A site built largely from β-strands poses a double chemical problem: exposed backbone groups need hydrogen-bond partners, while the nonpolar and aromatic side chains beside them need cover from water. Here that site belongs to an L,D-TPase catalytic domain-containing protein from Anaerosacchariphilus polymeriproducens, and the binder is a 64-residue minibinder. All structures and binding effects described here are computed, not measured.

Target sequence: MHQRNSKGVWKQIMSTYGYVGRNGIGKTREGDGKTPAGIYSFGRAFGVNPSPGTKITYTKVNSSHYWVDDSKSRYYNQFVSTKDVTIDWTSAEHLIDYPIAYAYAVHIKYNPKNIPGKGSAIFLHCISGTTTAGCVSIPKNSMVYVLRHLNRNAKIVIY

Starting binder: VKKKKVDNYQILKAKAKPKGGKINMKEDYSELLQKYFGDPDEELSEEDLKKFLKELIKIKKEQQ

Co-folded model of the target and the binder:
Amino acid sequence: MHQRNSKGVWKQIMSTYGYVGRNGIGKTREGDGKTPAGIYSFGRAFGVNPSPGTKITYTKVNSSHYWVDDSKSRYYNQFVSTKDVTIDWTSAEHLIDYPIAYAYAVHIKYNPKNIPGKGSAIFLHCISGTTTAGCVSIPKNSMVYVLRHLNRNAKIVIY
Amino acid sequence: VKKKKVDNYQILKAKAKPKGGKINMKEDYSELLQKYFGDPDEELSEEDLKKFLKELIKIKKEQQ
Repeated sequence: MHQRNSKGVWKQIMSTYGYVGRNGIGKTREGDGKTPAGIYSFGRAFGVNPSPGTKITYTKVNSSHYWVDDSKSRYYNQFVSTKDVTIDWTSAEHLIDYPIAYAYAVHIKYNPKNIPGKGSAIFLHCISGTTTAGCVSIPKNSMVYVLRHLNRNAKIVIY
Repeated sequence: VKKKKVDNYQILKAKAKPKGGKINMKEDYSELLQKYFGDPDEELSEEDLKKFLKELIKIKKEQQ
């Protein structure tokens, strides 16, 4: 993780290891097991754990919170609460069910236009295994560090 | 049209292995970032970010 200060000086402020999709990089479709390659902005943060102190929007998830991965839903690739919307999906991530992986997470803005079938629910999140389905995972302490420093201008470069 | 100045820019780099799995985020590219993005008053242009990404890919190929 690199940061430019107000004087224009770049420093590496954190380094770590992690994991990507089981089928590598270059996502083009929902369910291809690949992490998107390229340059992306971050969206909202969320987690099962209380906020670590973030500069971006953070939601402590409860049993009503889902990330929709059903390409036929009008909520495809969106964070929703069942308290706010009527369920029209047959597939979604029930975020509270993943207390290890989604202890802390942040949205990587792949497919920001939510084009059906291009892929959904791409996060930077905590390590829970040695591969992902398409997300990027890093150690939990590194996720806390990222969330405490991340601002709206941050980019992720996956190559 | 006036733009808000942004105090900080942040770049997370995830270098993947060819078959996926474990990634390396340890390499320090502060000097390369300084070359492209050293002006504190300028936003990170998409054109320059693409040039930066092309250099990262070139370095990765040279290390293979």

The binder's first strand pairs with both ends of the target sequence, and its second runs along target G18 to V20. Its first helix covers target W10, and its second covers target Y159. Each trial edits the baseline, meaning the best design so far. Residues belong to the binder unless marked as the target's.

Trial 1, V6L+E27N, is predicted to weaken binding greatly. In the baseline, V6 rests against target N153 and E27 makes a backbone hydrogen bond to target Q12. The variant cannot be placed reliably, so its contacts offer no explanation.

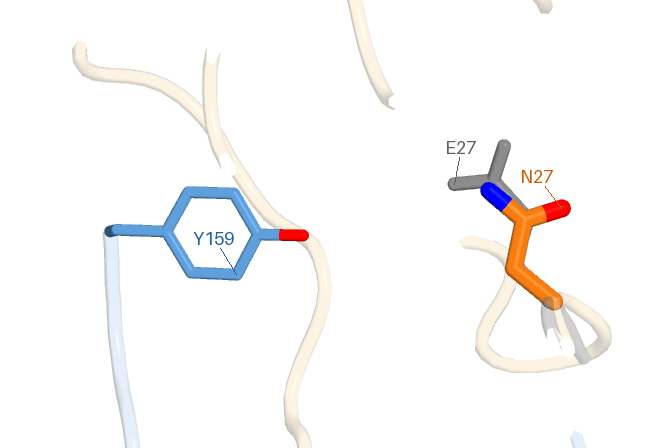
E27N is shown with target Y159, with the old side chain gray, the new one orange and the target blue. Throughout, dashed lines are the polar contacts of just the one model drawn; the text counts only contacts that most of the models share.

In trial 2, A14E+P40I is predicted to be harmful. Glutamate keeps alanine's strand pairing and contact with target I158 and also reaches target V136, probably a poor environment for a charge. I40 trades proline's packing against target K7 and G8 for a backbone hydrogen bond to target R4, which Y9 releases. Either edit could be responsible.

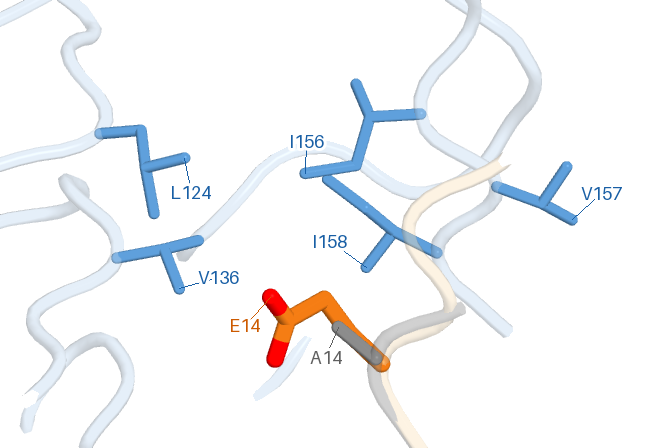
A14E is shown with target L124, V136 and I156 to I158.

Trial 3 makes L12N+G21A, which is predicted to weaken binding. L12 sits among target M1, F42, V146 and I156, whereas polar asparagine loses this hydrophobic packing and the pairing with target K155. A21 also loses glycine's backbone bond to target V20, so both changes plausibly cost something.

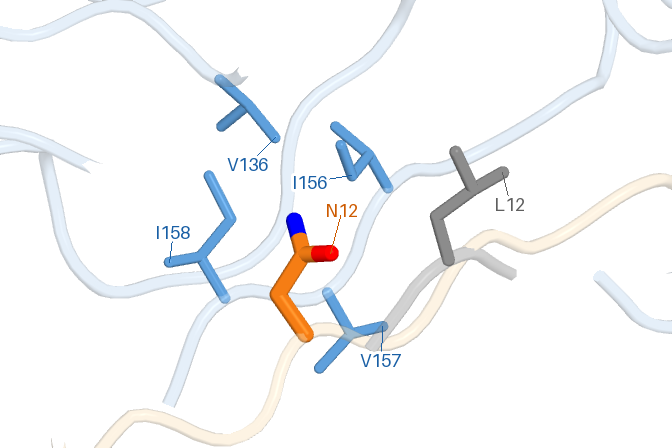
L12N is shown near target V136 and I156 to I158, with the old binder laid onto the new pose.

Trial 4, A14L+K50E, is predicted to strengthen binding and becomes the baseline. Leucine preserves the strand pairing and extends to target V136 and I156, a nonpolar surface that should suit it. Position 50 only grazes target I39 with either charge, and K13 gains contacts with target H2 and Y159. Neither edit can be credited alone.

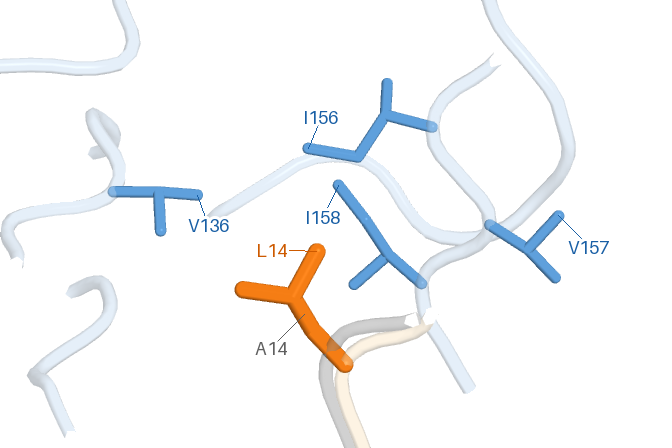
A14L is shown with target V136 and I156 to I158.

In trial 5, P40D+I57V is predicted to be very harmful. Aspartate largely loses proline's contact with target K7 and G8, while V57 still meets target Y159. Farther away, N8 leaves target Q3 and R4, and Q10 loses its hydrogen bond to target Q3. Removing a rigid proline may loosen this region, although the valine could contribute.

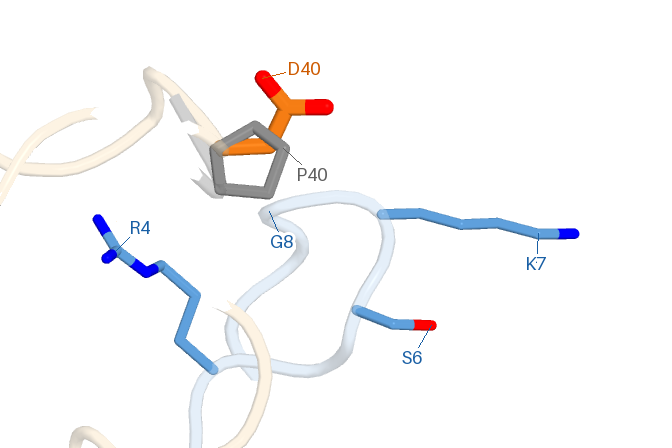
P40D is shown with target R4 and S6 to G8.

Trial 6, Y29Q+F37M, is predicted to be helpful, and both edits are carried forward. Q29 retains the backbone hydrogen bond to target H2, and flexible methionine lies against target W10 as phenylalanine did. Contacts elsewhere come and go, with gains at target S15, T16 and Y19, but they do not clearly explain the improvement.

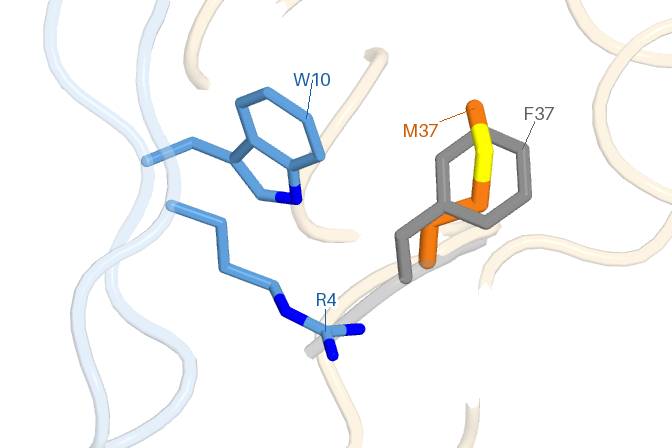
F37M is shown with target R4 and W10.

Trial 7 combines Q10I+Q29Y and is predicted to weaken binding sharply. Q10 hydrogen-bonds to target Q3 and to the backbone of target H149 and N151. Isoleucine's side chain cannot make these bonds, and neighboring Y9 and I11 lose their strand pairing. Y29 only restores an earlier residue and keeps its bond to target H2, so Q10I is the likelier main cause.

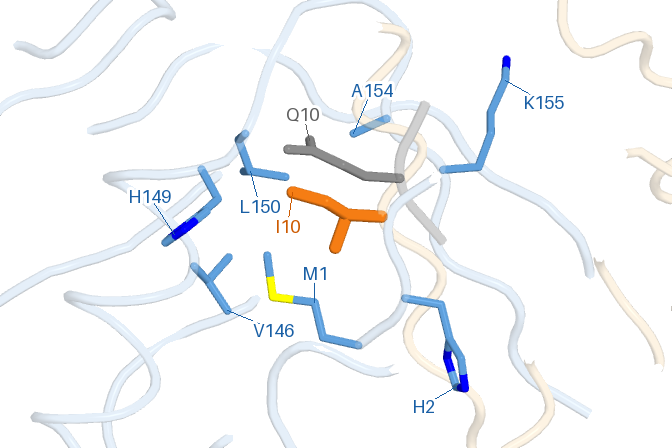
Q10I is shown with target M1, H149, L150, A154 and K155.

In trial 8, K13V+L14A is predicted to strengthen binding, giving a new baseline. V13 touches target Y159 as lysine did, and its β-branched shape generally favors strands. Returning to alanine gives up target V136 but retains target I158 and the backbone pairing, while K26 gains a backbone bond to target T16. Leucine's extra reach therefore appears dispensable here.

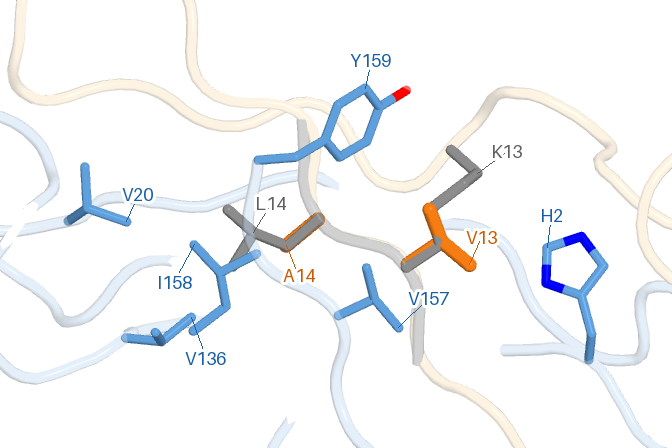
K13V and L14A are shown with target H2, V20, V136 and V157 to Y159.

Trial 9, A14V+K15W, is predicted to be harmful. Valine adds contact with target I156, and tryptophan takes lysine's place against target Y159. However, A16 shifts from target I25 to target V20, and K26 loses its pairing with target T16, suggesting that the added bulk displaces nearby segments.

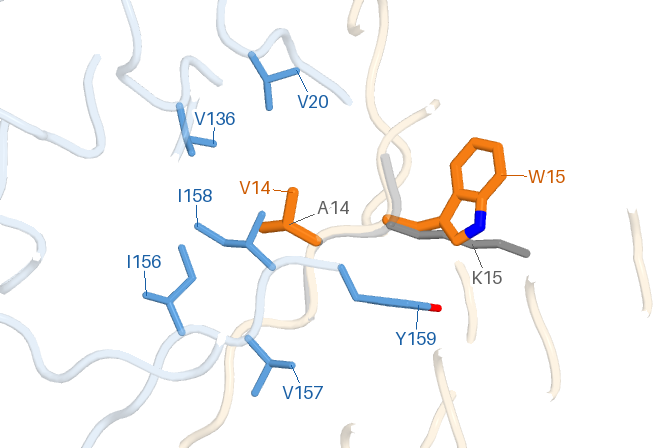
A14V and K15W are shown with target V20, V136 and I156 to Y159.

In trial 10, I23V+F52L is predicted to be harmless but brings no clear gain, so the baseline stands. The smaller valine still pairs with target G18 and covers target Y19 and V20. Leucine loses only F52's marginal contact with target V157, though L53 also slips off target Y159.

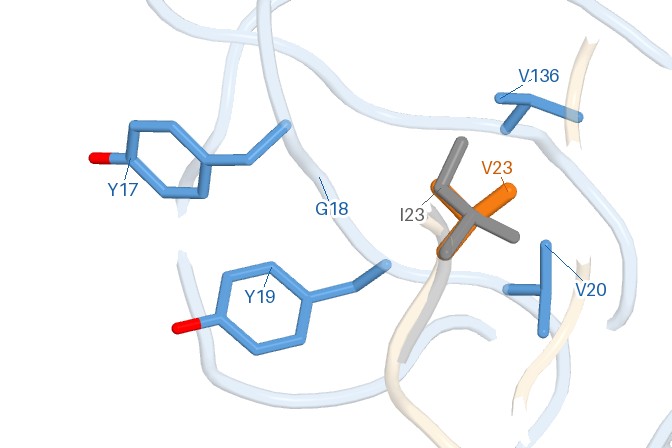
I23V is shown with target Y17 to V20 and V136.

Trial 11, L33Q+L56F, is predicted to weaken binding severely. In the baseline, L33 lies against target H2 and W10, and L56 against target Y159. The variant has no dependable pose, so poor cover of these rings by a polar or bulkier side chain is only a possible explanation.

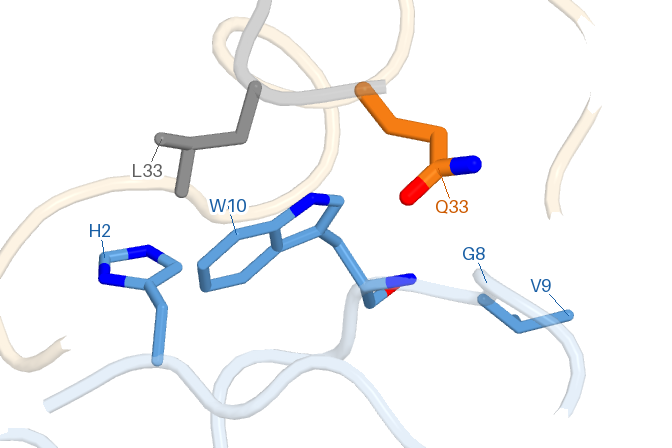
L33Q is shown with target H2 and G8 to W10, with the variant laid onto the earlier design's pose.

Trial 12 makes Q10E+K26R, which is predicted to leave binding about the same and is not kept. Glutamate, shaped like glutamine, preserves its packing and its bond to the backbone of target N151, although the bonds to target Q3 and H149 disappear. Arginine keeps lysine's loop contacts and adds target Y17.

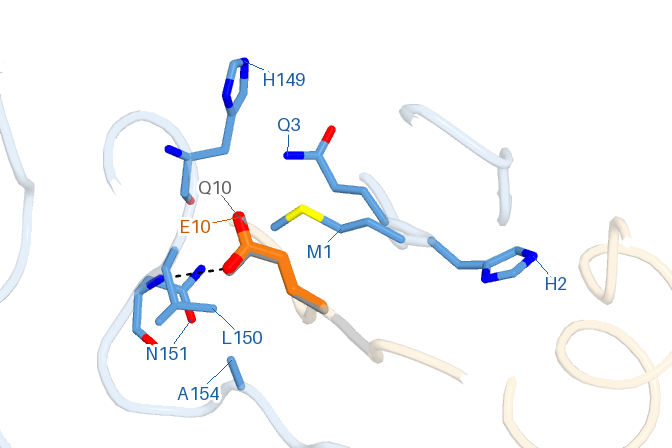
Q10E is shown with target M1 to Q3, H149 to N151 and A154.

In trial 13, E42D+L56F is predicted to be very harmful. D42 maintains the backbone hydrogen bond to target R4, but F56 loses leucine's hold on target Y159 without finding a stable alternative. A14 also leaves target I158, and L44 leaves target W10. The larger ring may disturb how the second helix sits.

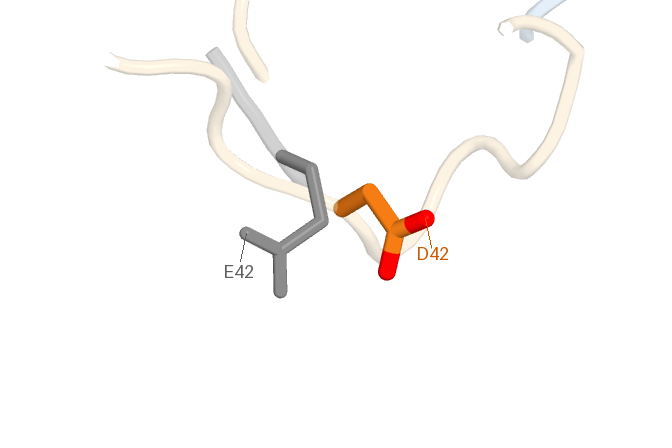
E42D is shown with no target residue close enough to be drawn.

Trial 14, V13Y+Q34E, is predicted to weaken binding greatly. Tyrosine stays against target Y159 and adds target H2. Q34 hydrogen-bonds to the backbone of target G8 and W10, whereas glutamate keeps only the latter bond, plausibly because its carboxylate cannot donate a hydrogen. K26 also loses its pairing with target T16, and the blame cannot be divided between the edits.

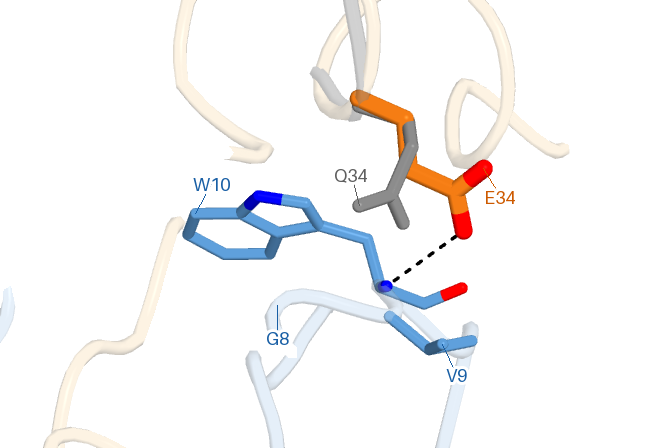
Q34E is shown with target G8, V9 and W10.

In trial 15, E42D+L56A is predicted to be harmful. D42 still bonds to target R4, and alanine still touches target Y159, presumably covering less of the ring than leucine. Trial 13 shares this baseline and E42D, so its larger loss indicates that phenylalanine suits position 56 less well than alanine.

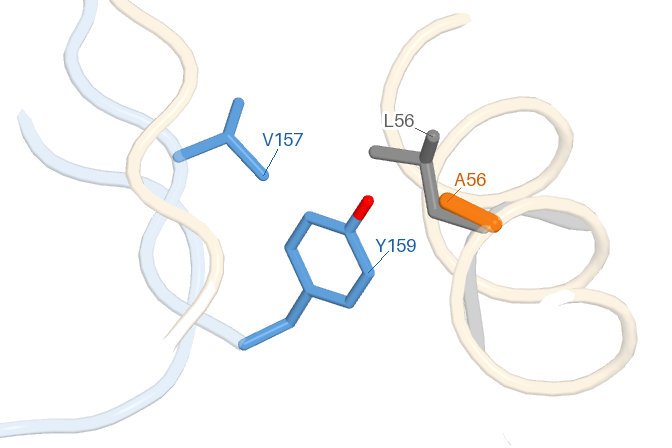
L56A is shown with target V157 and Y159.

Trial 16, N8Q+K26Y, is predicted to be harmless without improving on the baseline, which is retained. Q8 keeps the contacts with target Q3 and N151 but drops the bond to target N153. Y26 gains target Y17 while losing the backbone pairing with target T16, changes that may offset each other.

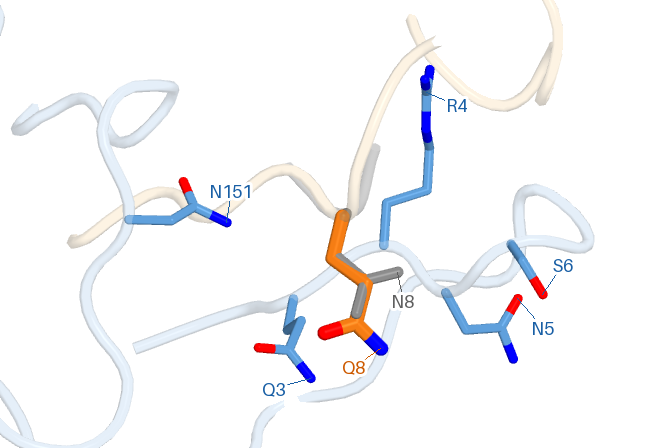
N8Q is shown with target Q3 to S6 and N151.

In trial 17, K26M+L56E is predicted to weaken binding sharply. Methionine reproduces lysine's contacts, and glutamate stays against target Y159 and even hydrogen-bonds to it. No lost contact explains the result. Because position 26 tolerates other replacements, the cost of putting a charge in leucine's nonpolar place is the likelier cause.

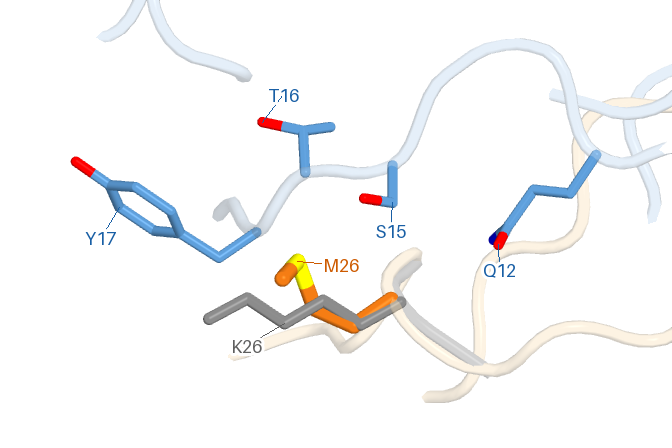
K26M is shown with target Q12 and S15 to Y17.

The best design overall comes from trial 8. It carries K13V+Y29Q+F37M+K50E relative to the start and is predicted to bind far better.

Final binder: VKKKKVDNYQILVAKAKPKGGKINMKEDQSELLQKYMGDPDEELSEEDLEKFLKELIKIKKEQQ

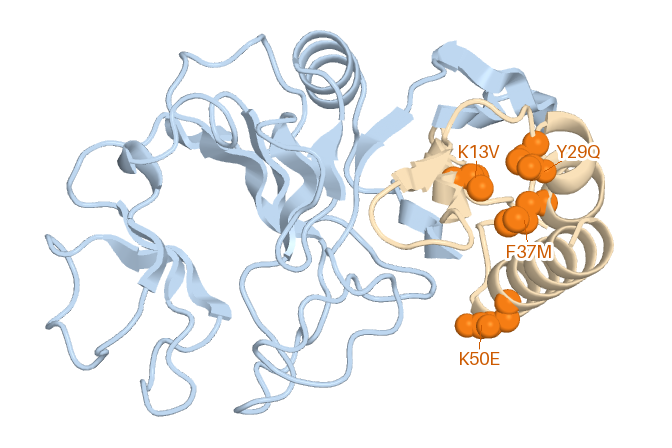
The final complex is shown with the target pale blue, the binder pale orange and the side chains that differ from the start as orange spheres.

For this target, the predictions favor a binder strand, spanning positions 9 to 16, that pairs with target H2, R4, K155, V157 and Y159. Because edits come in pairs, side-chain preferences are mostly inferences. Position 10 favors glutamine or the similarly shaped glutamate, position 12 a leucine that fills the hydrophobic pocket, and positions 13 and 14 a compact valine and alanine, though leucine also fits at 14. In the second strand, isoleucine or valine serves at 23. L33 and M37 cover target W10, Q34 and P40 hold the region around target G8, and leucine is favored at 56 against target Y159. Loop positions 8 and 26 appear more permissive. The predictions argue against polar replacements for L12 or L33, negative charge at 14, 34, 40 or 56, isoleucine at 10, and phenylalanine at 56.